Mutational analysis of a minibinder against a Gemmatimonadota response regulator

The surface that the binder covers on its target, a response regulator from Gemmatimonadota, is formed by two helical stretches and their adjoining loops. It is largely nonpolar, with several charged residues alongside. The binder is a 64-residue helical minibinder.

Target sequence: MAARKILVIEDEAGARDALESLLSEDGYTVCTAGTGKSGLERLHEFHPDTVVCDFYLPDIDGLQVLRAIRSDFSGGVTVIVITAGGACEETESALRSEADVFLQKPIDLSKFRRALQLSSPMPRRREVHSH

Starting binder sequence: MTREERAKILRRNMLGLMGGEPYLKQPKAEIEETLRSDVRVLRFSPDDVEILEEEFGVDLSPPQ

Predicted structure:
Amino acid sequence: MAARKILVIEDEAGARDALESLLSEDGYTVCTAGTGKSGLERLHEFHPDTVVCDFYLPDIDGLQVLRAIRSDFSGGVTVIVITAGGACEETESALRSEADVFLQKPIDLSKFRRALQLSSPMPRRREVHSH
Amino acid sequence: MTREERAKILRRNMLGLMGGEPYLKQPKAEIEETLRSDVRVLRFSPDDVEILEEEFGVDLSPPQ
């Protein structure tokens, strides 16, 4: 199976480096971004199958990133949102409803790997001009 | 890279995955359990495991 492309949007260097290392070791093609807006720019250049996005970012939050992705890509990109917590109840409810996967830190890396394996987008080679 | 530099990177990375400095308020046993799982998944070398024990004040050695 062809290697899937994952974009990691995380401003905290330690988490970003750890996730990039894990995902690269698992055979994914990985691109990273340190801000929400730079992540969205990379999304248009890199065309990832999956976006892993931390909620707390320095410019916009992960819910805003998620909604921008939904607006531009109509569900063709799997979005996993990770948070350390502390968002208001309304925001957490929206994340649980709108993200494909919502995870809290400490990240259970085994569950994270499984979520990526199970959330493979389809169809990968659409060849269609619709959508 | 010096051991001291490696230790700073490992501490930063693992704290990032745990949710940052606030997570360190959890009981030590919980921190140990999380780090043992991470060591297994990430396949850290024995030298790296020793660094993690020092940085987090935990014992990741198998019980006798």

In the starting design, the binder's first helix sets R12 and N13 against target G14, with R12 also forming a salt bridge to target D17. Binder L17 lies against target A18, L19 and L109, and its backbone hydrogen-bonds to that of target I107. Binder M18 and Y23 meet target P106, while D38, V41 and L42 of the third helix gather around target L109.

All structures and effects described here are computed, so each outcome reflects a prediction and not an experiment. Each trial is compared with the baseline, meaning the best design up to that point.

1. M18I, in the first helix, is computed to be unfavorable. Methionine rests against target P106, whereas the isoleucine variant cannot be placed reliably on the target. Branching close to the backbone may suit this helical site less well than a flexible chain. M18 stays.

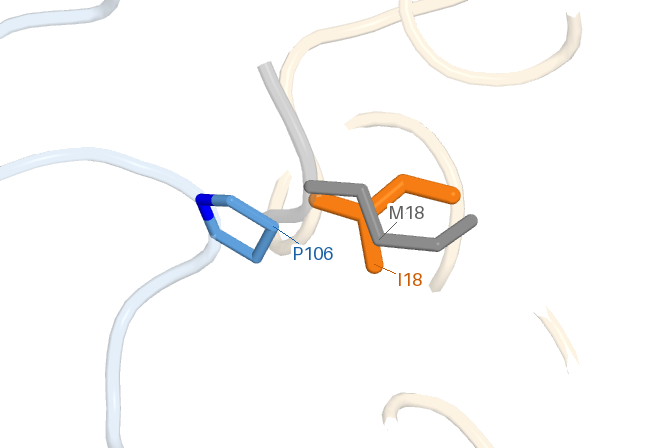
Binder mutation M18I beside target P106, with the old side chain in gray, the new one in orange and the target in blue. In every panel, a dashed line is a polar contact in that particular model; the description keeps to bonds found in a majority of the models.

2. I31M, in the third helix, is also computed to be unfavorable and is dropped. I31 has no steady contact with the target, yet the predicted binding mode becomes uncertain without it. The contacts do not explain this, though a change in the binder's own packing could.

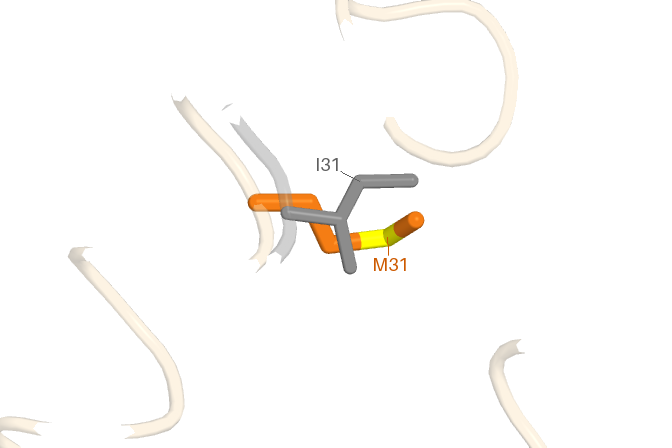
Binder mutation I31M, with no target residue near enough to draw.

3. E54R, in the fourth helix, is computed to be neutral. Neither side chain engages the target consistently, which probably explains why reversing the charge matters little. The baseline keeps E54.

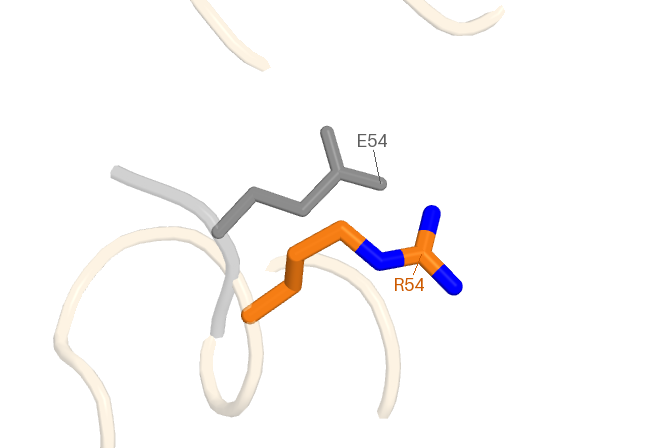
Binder mutation E54R, with no target residue in drawing range.

4. For M18D, the computed effect is unfavorable. The packing of methionine on target P106 gives way to a poorly defined complex. Aspartate is short and charged, and is probably a poor partner for the nonpolar proline ring. It is not kept.

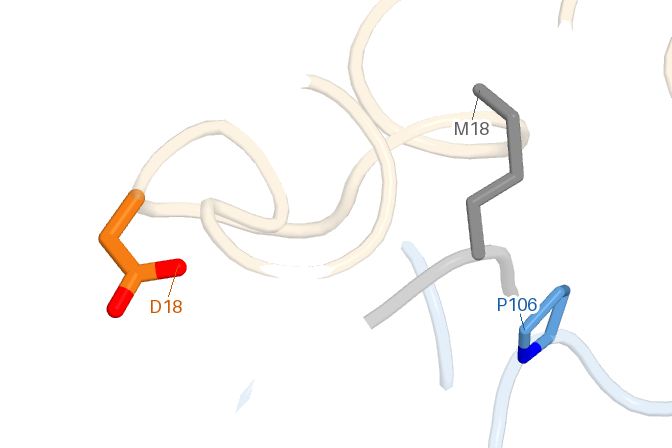
Binder mutation M18D near target P106, with the variant laid onto the baseline's pose.

5. M18Q is likewise computed to be unfavorable, with no dependable placement of the binder. Glutamine is uncharged and about as long as methionine, so length alone seems insufficient beside target P106. The starting design remains the baseline.

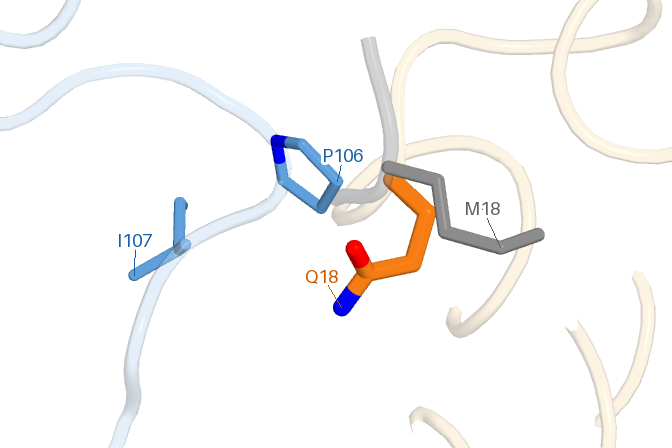
Binder mutation M18Q with target P106 and I107.

6. D38E, in the third helix, has an unfavorable computed effect and is discarded. Aspartate touches target L109, but the glutamate variant has no well-defined binding mode. The extra methylene may push the negative charge further into a nonpolar patch.

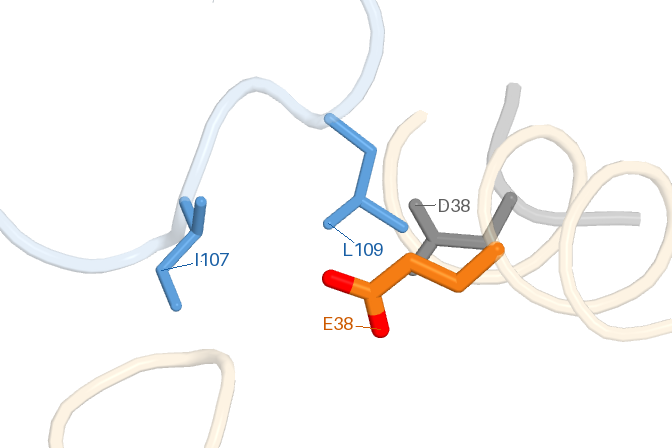
Binder mutation D38E with target I107 and L109.

7. M18W is computed to be favorable and enters the baseline. Tryptophan contacts target P106 just as methionine does, so no new partner accounts for the gain. Aromatic rings often stack well on proline, and the indole may improve this contact in the present design.

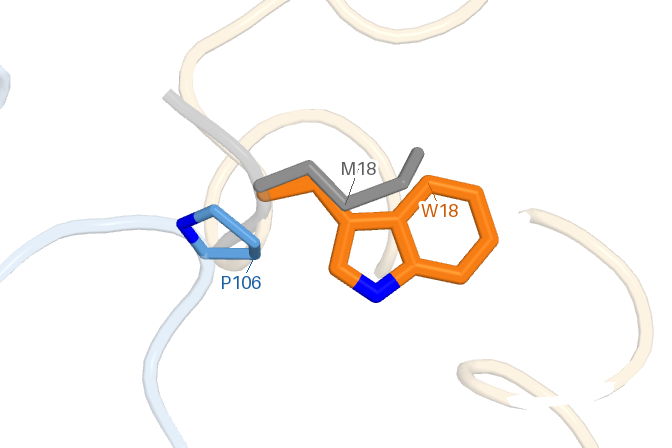
Binder mutation M18W beside target P106.

8. Together, K25R+D38Y are computed to be favorable, and both are carried forward. Binder position 25, in the second helix, makes no steady target contact before or after. Y38 keeps the contact with target L109, adds packing against target I107 and hydrogen-bonds to the I107 backbone. Elsewhere, binder L17 loses target L109 and binder V41 loses target R113. Tyrosine, with a ring for the nonpolar patch and a hydroxyl for the backbone, is the likelier contributor, but the two mutations are not tested separately.

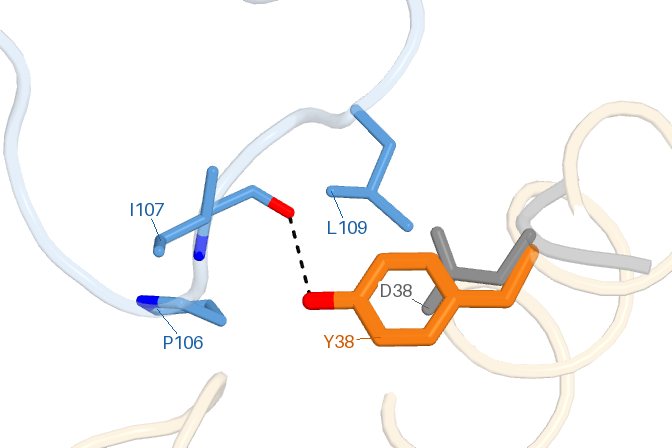
Binder mutation D38Y with target P106, I107 and L109.

9. V41D, in the third helix, is computed to be unfavorable. In this baseline, valine lies against target L109 and S110. Aspartate still touches S110, and the residue gains hydrogen bonds with target S110 and R113, but it leaves L109 and approaches target D108. Binder Y38 also stops packing against target I107. Repulsion between the two aspartates and the lost packing plausibly outweigh the new bonds. V41 is retained.

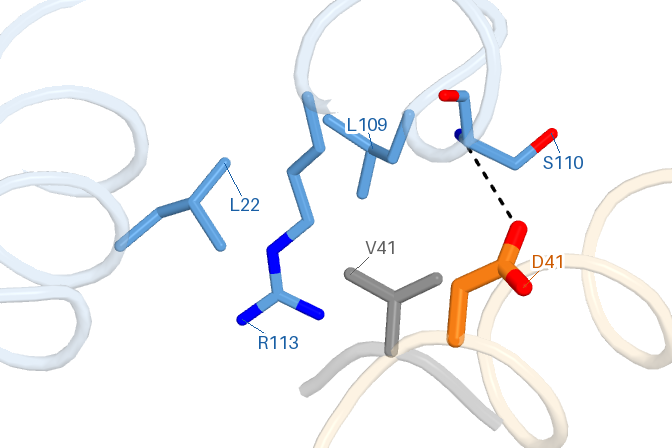
Binder mutation V41D with target L22, L109, S110 and R113.

10. R43D, in a binder loop, leaves the computed result essentially unchanged and is not adopted. The salt bridge from R43 to target E25 disappears, and aspartate finds no steady partner. Binder V41 regains target R113, while binder Y38 loses its packing on target I107. The salt bridge appears dispensable, perhaps because water competes for both charges.

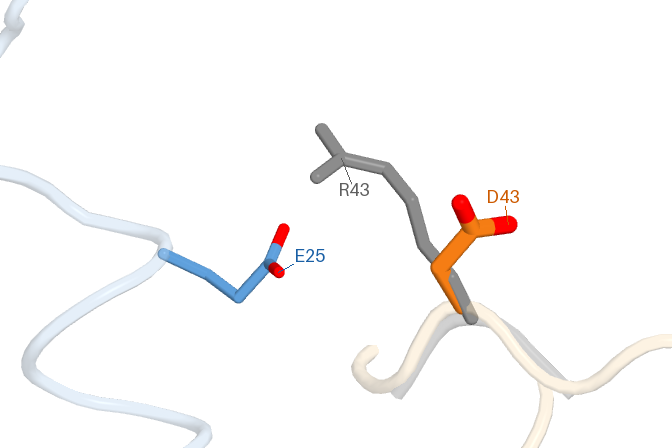
Binder mutation R43D beside target E25.

11. G16M+L17M, in the first helix, is computed to be strongly unfavorable, so the baseline stands. The backbone hydrogen bonds from these positions to target K105 and I107 both persist, and M16 adds a contact with target A15. M17 keeps target L19 but trades target A18 for I107 and L109. Binder V41 gains target R113, and binder Y38 no longer packs against I107. These shifts do not readily explain so large a penalty. Crowding at position 16 or the loss of leucine's shape could contribute.

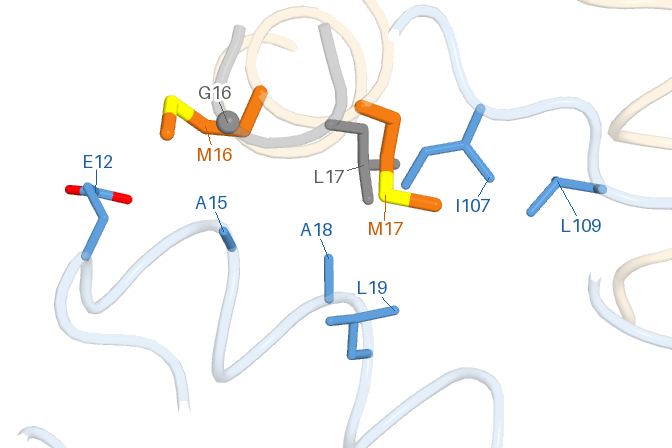
Binder mutations G16M+L17M with target E12, A15, A18, L19, I107 and L109.

12. With L17E+L42A, the computed effect is strongly unfavorable, and the pair is rejected. In the baseline, binder L17 covers target A18 and L19, and binder L42 covers target L22 and L109. The variant yields no reliable complex. One mutation brings charge to a nonpolar surface and the other removes much of a packing side chain, so either could be responsible.

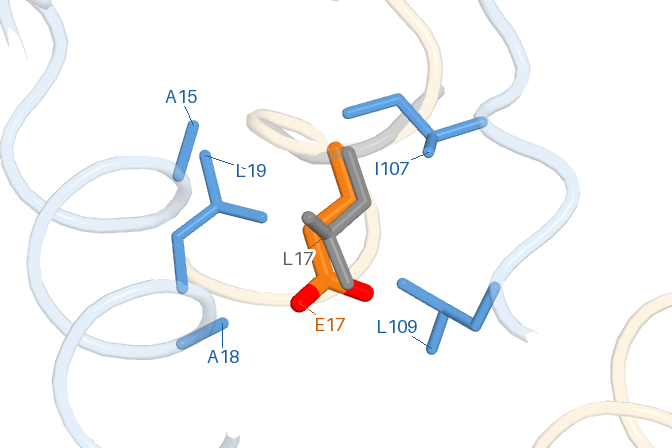
Binder mutation L17E, laid onto the baseline's pose, with target A15, A18, L19, I107 and L109.

13. N13Y+G16P, both in the first helix, is computed to be strongly unfavorable and is not kept. N13 sits against target G14 and A18, and the G16 backbone bonds to target K105. After mutation the binder's position is uncertain. Tyrosine may be too bulky for this close approach, and proline may distort the helix, but the trial cannot separate them.

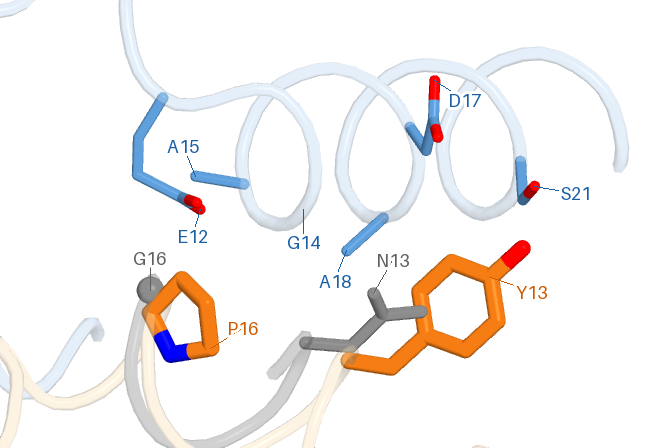
Binder mutations N13Y+G16P with target E12, G14, A15, D17, A18 and S21.

14. L17P has a strongly unfavorable computed effect. Leucine supplies both packing on target A18 and L19 and a backbone hydrogen bond with target I107, whereas the proline variant has no convincing docked arrangement. Proline lacks leucine's reach, has no amide hydrogen and disrupts helices, so it may compromise both roles. L17 stays.

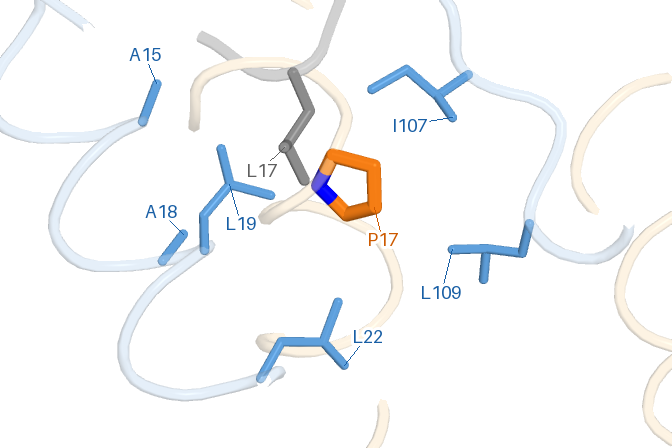
Binder mutation L17P with target A15, A18, L19, L22, I107 and L109.

15. Y38I+R43F is computed to be strongly unfavorable and is set aside. The modelled complex becomes unreliable. Isoleucine cannot reproduce tyrosine's hydrogen bond to the target I107 backbone, and phenylalanine cannot form the salt bridge to target E25. Since losing that bridge is tolerated in trial 10, Y38I is the likelier cause, although a cost from phenylalanine itself is not excluded.

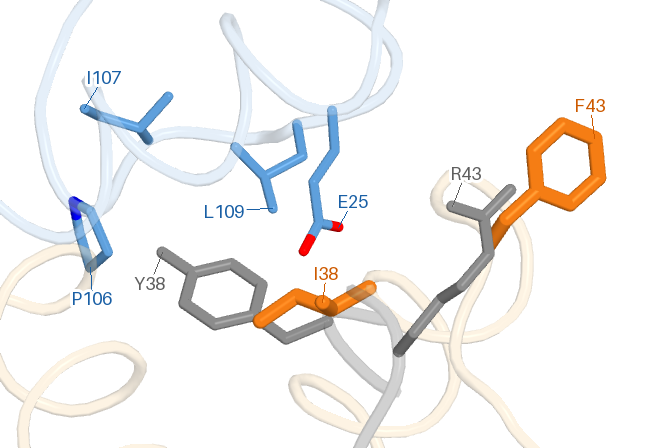
Binder mutations Y38I+R43F with target E25, P106, I107 and L109.

16. W18M, which restores the starting residue, is computed to be favorable and gives the new baseline. Both side chains lie against target P106, so the contacts do not explain why the preference of trial 7 is reversed. The binder now carries R25 and Y38, and Y38 engages the same target loop at I107. Flexible methionine may fit that setting more easily than tryptophan.

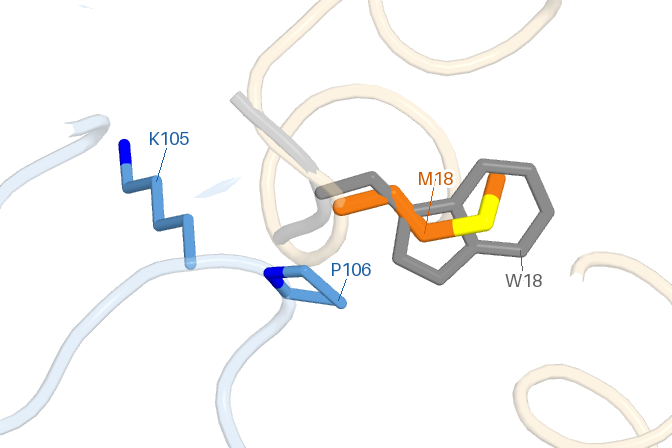
Binder mutation W18M with target K105 and P106.

17. V41D, now on the baseline with M18, is computed to be neutral. Valine touches target L109 and R113. Aspartate keeps L109 and hydrogen-bonds to R113 through its own backbone. The close approach to target D108 seen in trial 9 is absent, which, with the preserved L109 contact, may explain the milder result. The baseline keeps valine.

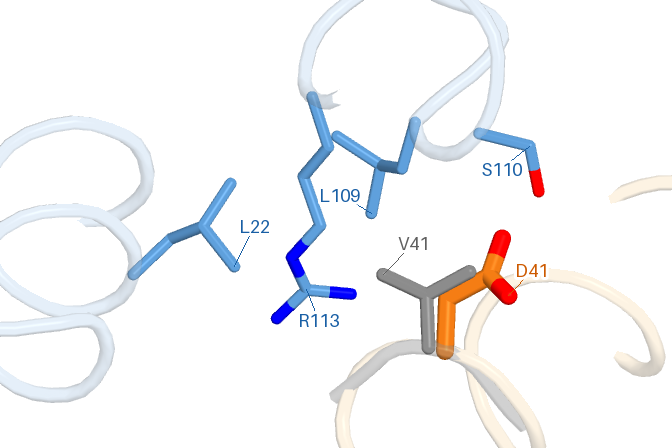
Binder mutation V41D with target L22, L109, S110 and R113.

18. E54K makes no appreciable computed difference and is not adopted. Like glutamate and arginine at this fourth-helix position, lysine forms no lasting target contact, suggesting that the interface is indifferent to the charge here.

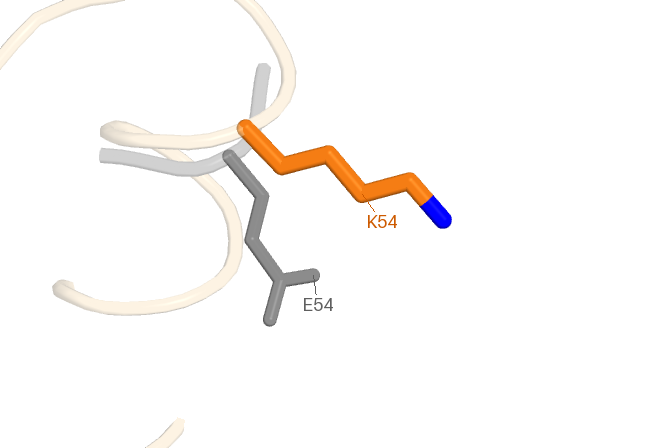
Binder mutation E54K, with no target residue close enough to show.

The best design overall is the baseline from trial 16, which differs from the start only by K25R+D38Y. It is computed to be far more favorable than the starting design, and its interface is predicted with confidence.

Final binder sequence: MTREERAKILRRNMLGLMGGEPYLRQPKAEIEETLRSYVRVLRFSPDDVEILEEEFGVDLSPPQ

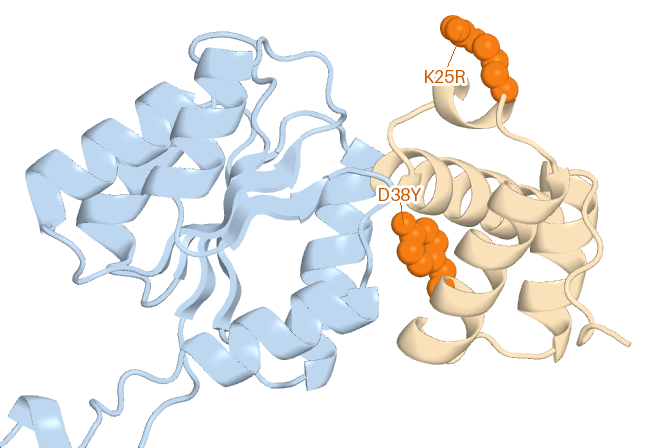
The final complex, with the target in pale blue, the binder in pale orange and the side chains changed by K25R+D38Y as orange spheres.

Against this target, the predictions favor nonpolar coverage of target A18, L19, L22, P106 and L109, combined with hydrogen bonds to the target I107 backbone. In the binder's first helix, this means leucine at 17, accompanied by N13 and G16 close to the target and R12 paired with target D17. In the third helix, it means tyrosine at 38, which offers both packing and a hydrogen bond but is tested only alongside R25, together with nonpolar V41 and L42. Binder position 18, which shares target P106 with Y23, favors a sizeable nonpolar side chain: tryptophan in the starting context and methionine once R25 and Y38 are present.

The predictions disfavor proline at binder position 17 and, in the starting context, isoleucine, aspartate or glutamine at 18, glutamate at 38 and methionine at 31. Aspartate at 41 is neutral at best. The paired mutations involving positions 13, 16, 17 and 42, and the pair that replaces Y38, all carry large computed penalties, though these cannot be assigned to single residues. Reversing the charge at binder position 43 or 54 brings no predicted benefit.